Antibody Fv mutants against a bacterial DUF4864 domain-containing protein

Target, DUF4864 domain-containing protein (residues unprefixed): MTTADEAAIADIIQQQLAAFQADDAELAFSFASPDIQAQFQTADQFMGMVQTMYEPVYRPQSVEFGAIQFIRGRPVQAVTVLGPTGTWVTAYYQMEKQPDDTWRIAGCVLAPVEGETI

Starting Fv (heavy chain H:, light chain L:, each numbered sequentially): VH: EVQLVQSGAEVKKPGESLKISCKGSGYILEEDMMGWVRQMPGKGLEWMGIIWILASDARYSPSFQGQVTISADKSITTAYLQWSSLKASDTAMYYCARVSLLETIEYWGQGTLVTVSS VL: DIVMTQTPLSSPVTLGQPASISCRSSQSLNPFSIFPSLSWLQQRPGQPPRLLIYDNSSRASGVPDRFSGSGAGTDFTLKISRVEAEDVGVYYCMQRAEDKITFGGGTKVEIK

Predicted structure:
Amino acid sequence: MTTADEAAIADIIQQQLAAFQADDAELAFSFASPDIQAQFQTADQFMGMVQTMYEPVYRPQSVEFGAIQFIRGRPVQAVTVLGPTGTWVTAYYQMEKQPDDTWRIAGCVLAPVEGETI
Amino acid sequence: EVQLVQSGAEVKKPGESLKISCKGSGYILEEDMMGWVRQMPGKGLEWMGIIWILASDARYSPSFQGQVTISADKSITTAYLQWSSLKASDTAMYYCARVSLLETIEYWGQGTLVTVSS
Amino acid sequence: DIVMTQTPLSSPVTLGQPASISCRSSQSLNPFSIFPSLSWLQQRPGQPPRLLIYDNSSRASGVPDRFSGSGAGTDFTLKISRVEAEDVGVYYCMQRAEDKITFGGGTKVEIK
Repeated sequence: MTTADEAAIADIIQQQLAAFQADDAELAFSFASPDIQAQFQTADQFMGMVQTMYEPVYRPQSVEFGAIQFIRGRPVQAVTVLGPTGTWVTAYYQMEKQPDDTWRIAGCVLAPVEGETI
Repeated sequence: EVQLVQSGAEVKKPGESLKISCKGSGYILEEDMMGWVRQMPGKGLEWMGIIWILASDARYSPSFQGQVTISADKSITTAYLQWSSLKASDTAMYYCARVSLLETIEYWGQGTLVTVSS
Repeated sequence: DIVMTQTPLSSPVTLGQPASISCRSSQSLNPFSIFPSLSWLQQRPGQPPRLLIYDNSSRASGVPDRFSGSGAGTDFTLKISRVEAEDVGVYYCMQRAEDKITFGGGTKVEIK
């Protein structure tokens, strides 16, 4: 994986985070992989899921990009966020390279951070 | 190689407390968890809950919420399962499993038999 | 909560013949999670569970190729192409969504 790929991955995630902040459901949904888009069918359904299950990335108070790891052959970008209730979590973004060499978000899982008492 | 070694079999009376352990060898990543599974005599597997070892953040299956306590000591890579007051219905085999958020569940302890009888 | 339903409850099989075990989930996993997968476990008599299949169809290390997994969505199948004596035991499907794990009820495979 190249430095340009790493920068492109970070840029896609930063754009989706900004779209959440703007409540731009169509734009936020546009960064998801084709498989995710097929499963949710509409941007409003996707945004509803994010608001319910991924609140720390929907409204982060602070965002810090970490390392990229390869898991089952796919890059996973760690992004540590301070959630709206003052708790730190790490979001692990699975990234998918498209046939046109652009990147899409294929999934996200949240994990608690060691010493997370803020 | 990861190995999980559980504490030895226990014979207890109803109303007594008990704490059993599962010690892992190898290093623990921030995203690593230890899970607990109950198997009552002649019955199937039941997921009890997990703990993020480094964060000491425990999450329980609804059936076990409030019935047991899951805790960890990260300095010795050990997870614990604890009852404040045992019941005869707690008689079962208890397994631990290493659960990585980013990997599959591949490593299981040998089991701890707990027998609760008058 | 997700309920995992396995069929059959018991599968007596003639040595060398195939066995097939089905697992149905009451609902699909969160498609945005990076762990929307089904696993199969084997528990031989008197032993802890052992991982056979992960990610619906990938064999774990050391698992013979007579074991295969398939399926998507809510319906999944474990097949044993030729049952051997060492395959006797109980098989569980396991669905994982991040920190939430659910087992099927188990299927006993035995030689008749």

All structures and binding outcomes here are computed predictions, not measurements.

Mutant 1. L:S33I, L:F35Y and L:D55Y go into the starting Fv, the first reference. L:S33 grazes Y54 and C108, L:F35 rests on V109, and L:D55 forms a salt bridge with R72. The mutant is predicted to bind far more loosely than the reference. It has no reliable pose; losing the charge pair may contribute.

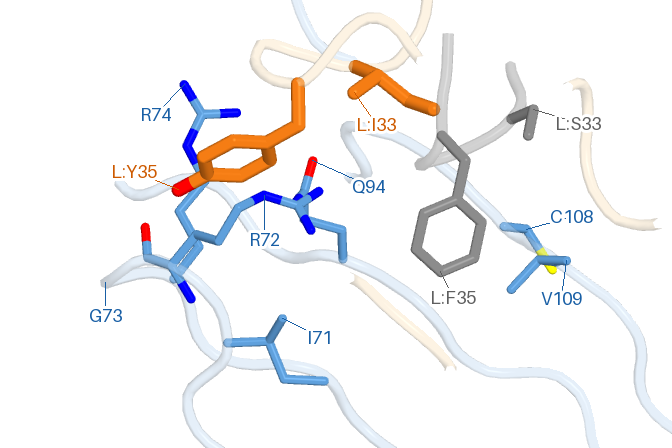
L:F35Y and L:S33I overlaid on the earlier pose, with old side chains gray, new ones orange and target residues, including R72, C108 and V109, blue. The close-ups each come from a single predicted structure, whose polar contacts are dashed; some don't hold up in repeat predictions, and the text doesn't count them.

Mutant 2. L:F35W enlarges the ring that rests on V109. The model suggests that recognition is essentially unaffected, and the reference stays. The tryptophan lies against R72 instead, and L:I34 picks up C108, apparently an even trade.

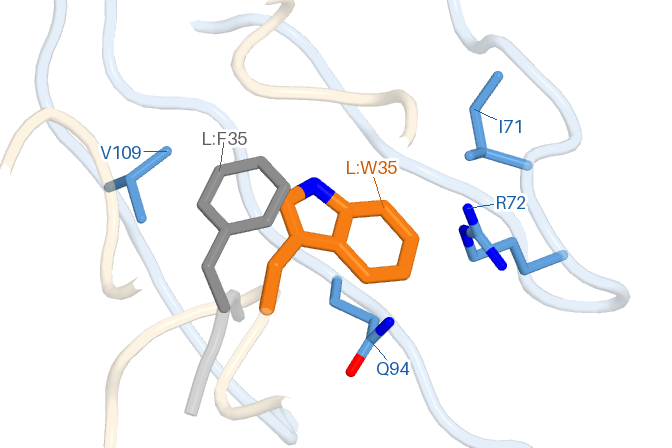
L:F35W with target I71, R72, Q94 and V109.

Mutant 3. H:E103D shortens an acidic side chain that only brushes I71 and R72. It makes the Fv bind better in the model, and this becomes the reference. H:D103 packs against I71 and forms a salt bridge with R72. One less methylene probably places the carboxylate better, with less flexibility to lose.

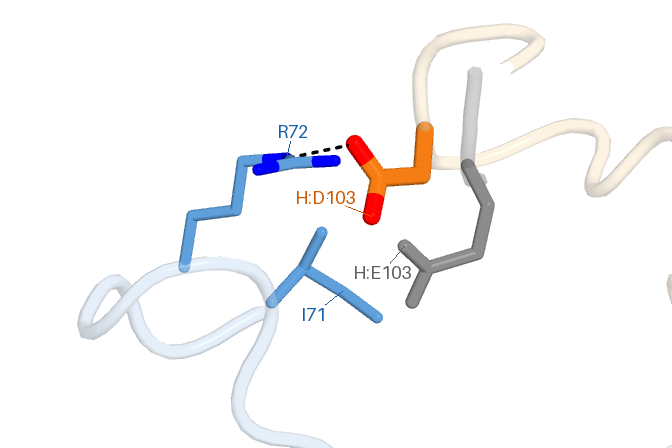
H:E103D with target I71 and R72.

Mutant 4. H:A55G, H:R59I and H:D103N come together. H:A55 skims G115, H:R59 skims P112 and T117, and H:D103 holds I71 and R72. The model expects binding to fall sharply. No dependable pose emerges, perhaps partly because neutral asparagine cannot keep the salt bridge.

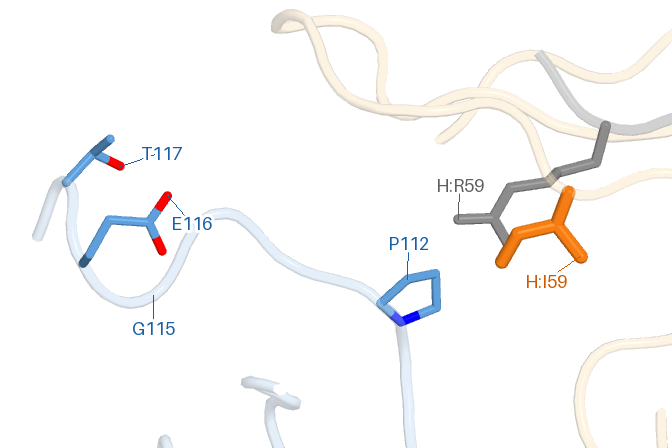
H:R59I with target P112, G115, E116 and T117.

Mutant 5. H:R59F, L:F32D and L:S33G alter two marginal contacts and L:F32, which sits among I36, F40, F46, M49, Y54, I105, G107 and C108, with a backbone hydrogen bond to C108. Predicted binding deteriorates badly, and the pose is unresolved. The likeliest cost is placing a charge in this hydrophobic pocket, though that mutation is not isolated here.

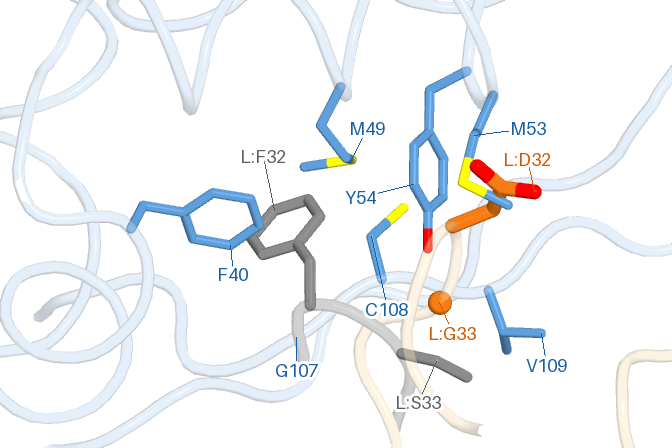
L:F32D and L:S33G overlaid on the earlier pose, with target F40, M49, Y54 and C108.

Mutant 6. The mutations are H:D57R, H:L102I and L:Y54N. H:D57 grazes E116, H:L102 covers I71, V76 and Y92, and framework L:Y54 leans on R72. Versus the reference, this is predicted to be a much weaker binder. Without a trustworthy pose, the effects of charge reversal, altered branching and ring loss cannot be separated.

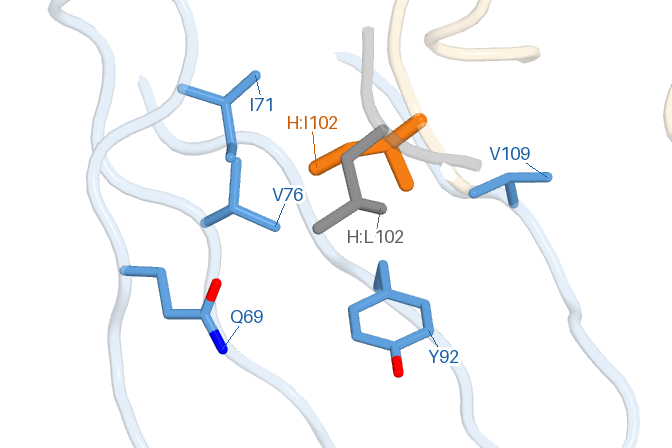
H:L102I with target I71, V76 and Y92.

Mutant 7. L:P31K replaces a proline lying against Q39 and F40. The predicted result is a looser binder. Lysine only brushes Q39, and packing is lost between H:L101 and A111, H:L102 and Y92, and L:N30 and M53. In this pose, lysine seems to offer little in exchange for proline's compact fit.

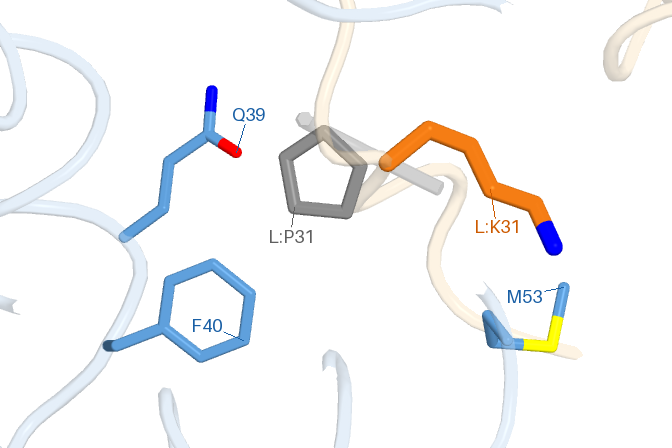
L:P31K with target Q39, F40 and M53.

Mutant 8. H:W52F, L:F35N and L:A60F are combined. H:W52 contacts A111 and P112, L:F35 contacts V109, and L:A60 has no stable target partner. The model suggests enhanced recognition, and all three pass into the reference. H:F52 keeps both contacts, while neither new light-chain residue engages steadily. H:T104 gains a hydrogen bond to R72, which may outweigh H:E30 approaching the like-charged E114. No single mutation can be credited.

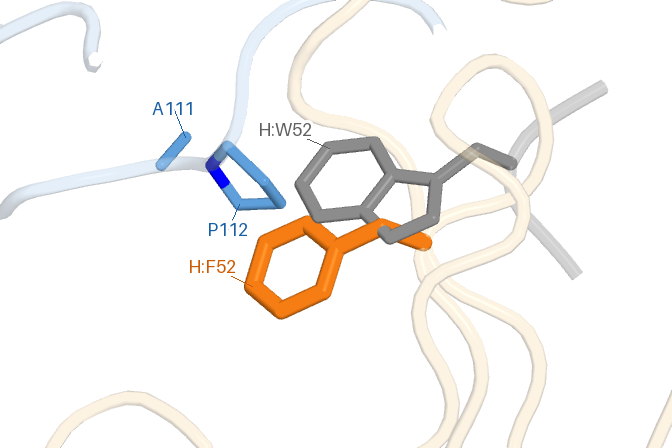
H:W52F with target A111 and P112.

Mutant 9. Next come H:F52M, H:L54Q and H:L101V. H:F52 meets A111 and P112, H:L54 meets E114, and H:L101 spans Y92, V109 and A111. The mutations make modelled binding far worse, leaving no credible pose. Losing a ring and two leucines plausibly removes too much nonpolar packing.

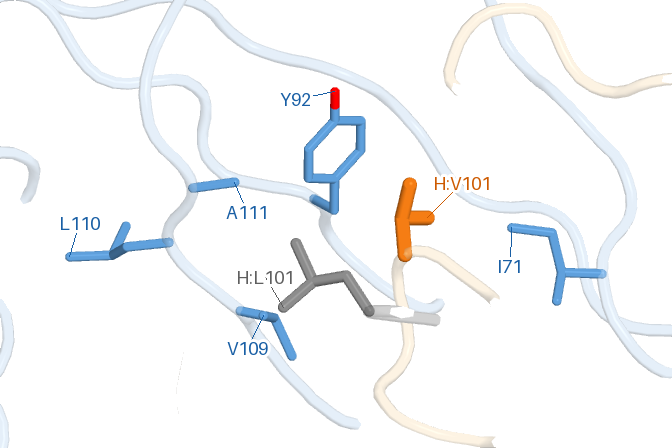
H:L101V with target Y92, V109 and A111.

Mutant 10. L:F32Q replaces the ring in the pocket around I36, F46 and M49. The model expects binding to fall. Glutamine merely skims M49 and M53, its backbone no longer bonds to C108, and the pose shifts, breaking the hydrogen bond from H:E31 to Y92. A polar amide is probably a poor match for this pocket.

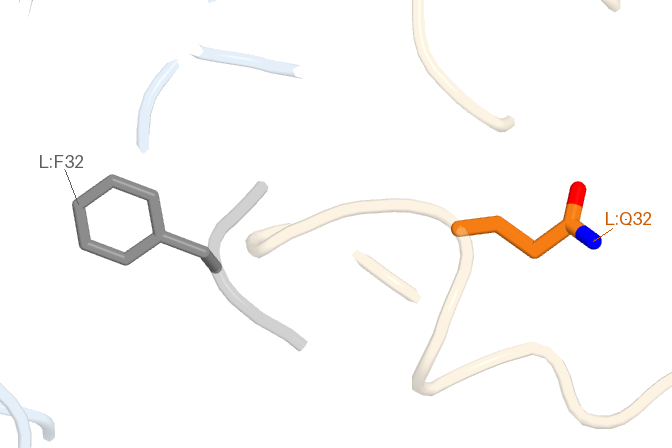
L:F32Q, with the old binder overlaid on the new pose.

Mutant 11. H:S56N, L:S33V and L:K100L are applied. Only L:S33 touches the target with any regularity, lightly, at Y54, G107 and C108. Computed binding deteriorates. The pose shifts, L:V33 makes a backbone hydrogen bond to Q39, and H:E31 loses its bonds to Q69 and Y92. These losses may outweigh the new contacts.

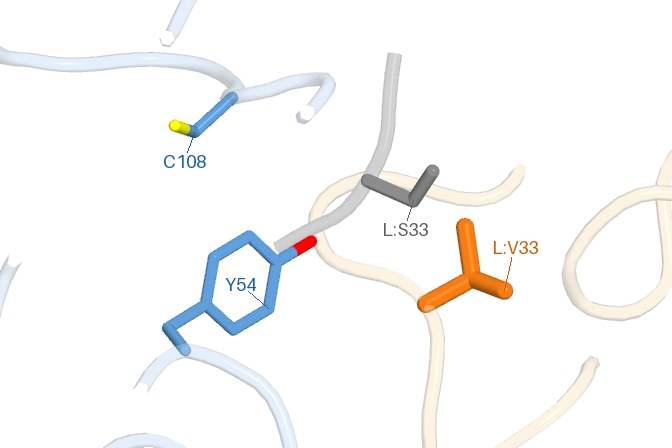
L:S33V with target Y54 and C108.

Mutant 12. The set is H:D57V, L:P31K and L:P36G. H:D57 rests on P112 and L:P31 on Q39 and F40, while L:P36 has no lasting contact. Versus the reference, this is expected to be the weaker binder. Valine keeps P112 and lysine makes a backbone hydrogen bond to Q39, but the shifted pose costs H:E31 its Y92 bond and H:L101 its V109 contact. Removing two prolines may slacken CDR-L1.

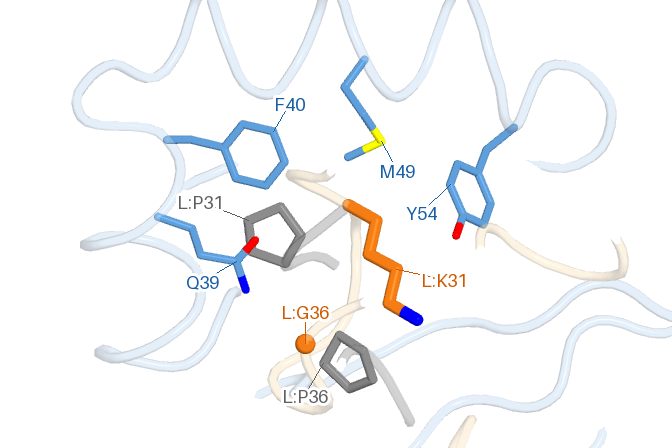
L:P31K and L:P36G with target Q39, F40, M49 and Y54.

Mutant 13. L:S33P changes the serine that grazes Y54, G107 and C108. Binding is predicted to be looser. Proline gains a backbone hydrogen bond with C108 and its neighbours find new contacts at D35 and Q39, yet H:L101 stops packing against A111, and H:D103 against R72. The stiffer loop may gain locally at the heavy chain's expense.

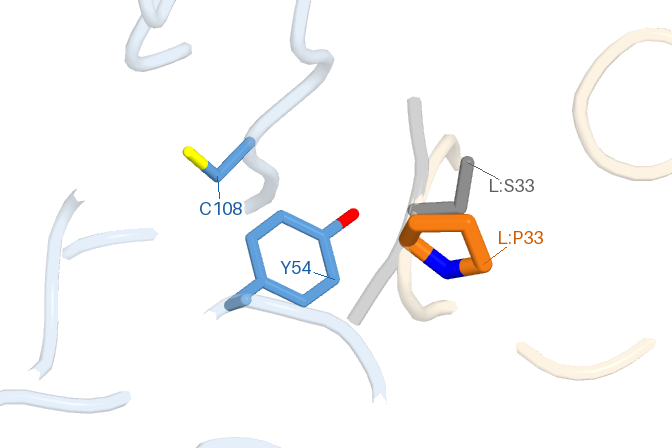
L:S33P with target Y54 and C108.

Mutant 14. L:F32D, now alone, replaces the pocket phenylalanine whose backbone bonds to C108. The model suggests that this hinders recognition. Aspartate only brushes M49 and M53, the pose moves, and H:E31 loses its bonds to Q69 and Y92. As with glutamine, the pocket probably cannot repay the cost of stripping water from a polar group.

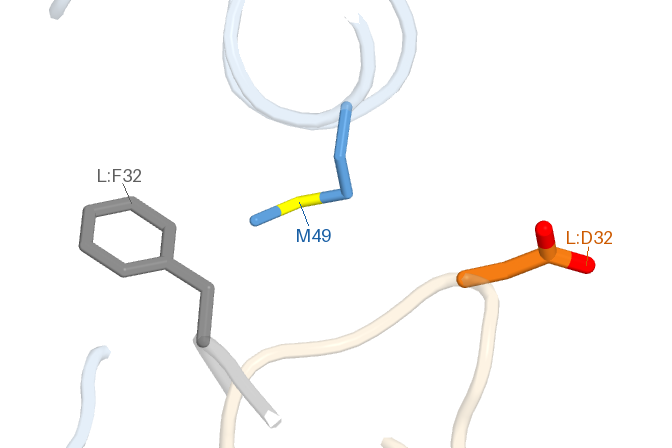
L:F32D with target M49, the old binder overlaid on the new pose.

Mutant 15. H:A55P, H:L102E and L:Y54W go in together. H:A55 contacts P112, H:L102 contacts I71, V76 and Y92, and L:Y54 contacts R72. They make predicted binding much worse, with no settled pose. Glutamate on a nonpolar patch is a plausible cause, although the other two may contribute.

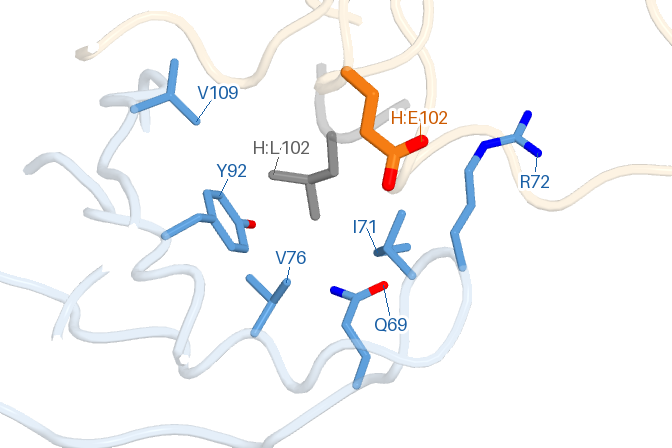
H:L102E overlaid on the earlier pose, with target I71, V76 and Y92.

Mutant 16. H:D57P replaces the aspartate resting on P112. The model expects binding to fall steeply. Proline meets T117 instead, H:E31 loses its bonds to Q69 and Y92, and H:L102 leaves V76. Proline's restricted backbone may distort CDR-H2 and unseat the neighbouring loops.

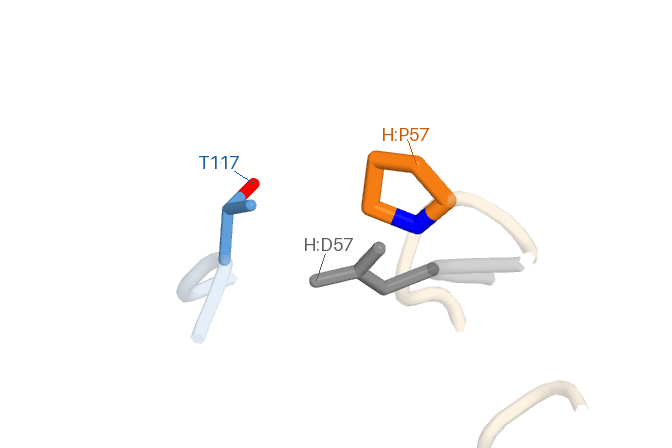
H:D57P with target T117, the old binder overlaid on the new pose.

Mutant 17. H:L54D, L:P31K and L:E98Q are combined. H:L54 lies against E114, L:P31 against Q39 and F40, and L:E98 against V109. Predicted binding improves, and this becomes the reference. In a shifted pose, L:Q98 packs against Y54 and hydrogen-bonds to the L110 backbone, while H:L29 gains I71, H:L102 gains Q94 and L:N30 gains F40. These contacts may compensate for L:K31 only skimming M49 and M53, and for H:D54 sitting near the like-charged E114. Individual contributions are unresolved.

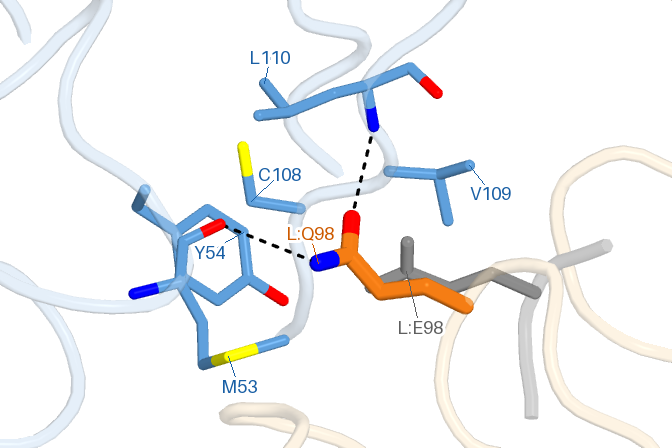
L:E98Q with target Y54, V109 and L110.

The best design is mutant 17, predicted to bind far better than the start, in a confidently modelled pose. It carries H:W52F, H:L54D, H:E103D, L:P31K, L:F35N, L:A60F and L:E98Q.

Final Fv: VH: EVQLVQSGAEVKKPGESLKISCKGSGYILEEDMMGWVRQMPGKGLEWMGIIFIDASDARYSPSFQGQVTISADKSITTAYLQWSSLKASDTAMYYCARVSLLDTIEYWGQGTLVTVSS VL: DIVMTQTPLSSPVTLGQPASISCRSSQSLNKFSINPSLSWLQQRPGQPPRLLIYDNSSRFSGVPDRFSGSGAGTDFTLKISRVEAEDVGVYYCMQRAQDKITFGGGTKVEIK

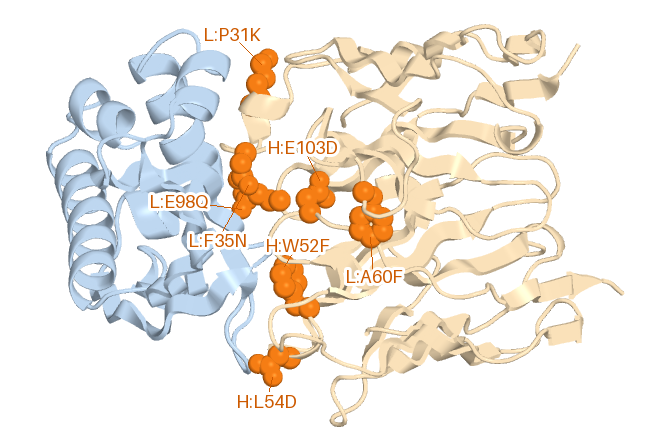
The final complex, with the target pale blue, the binder pale orange and side chains that differ from the start as orange spheres.

The predictions favor a hydrophobic CDR-L1 side chain in the target pocket formed by I36, F40, F46, M49 and Y54. L:F32 fills it initially, and L:I34 does in the final pose. Around it, neutral polar residues supply hydrogen bonds: L:N30 to Q39, L:S33 to Y54, and L:N35 and L:Q98 to the backbones of C108 and L110.

On the heavy chain, they favor leucines at H:101 and H:102 over the I71 and Y92 patch, H:E31 bonded to Y92, and an aromatic ring at H:52 against A111 and P112. R72 suits an acidic partner, supplied by H:D103 when introduced and by H:E106 in the final pose.

They disfavor polar replacements for L:F32 and proline at H:57 or L:33. Other choices depend on context: L:P31K weakens predicted binding alone, yet is part of the best design.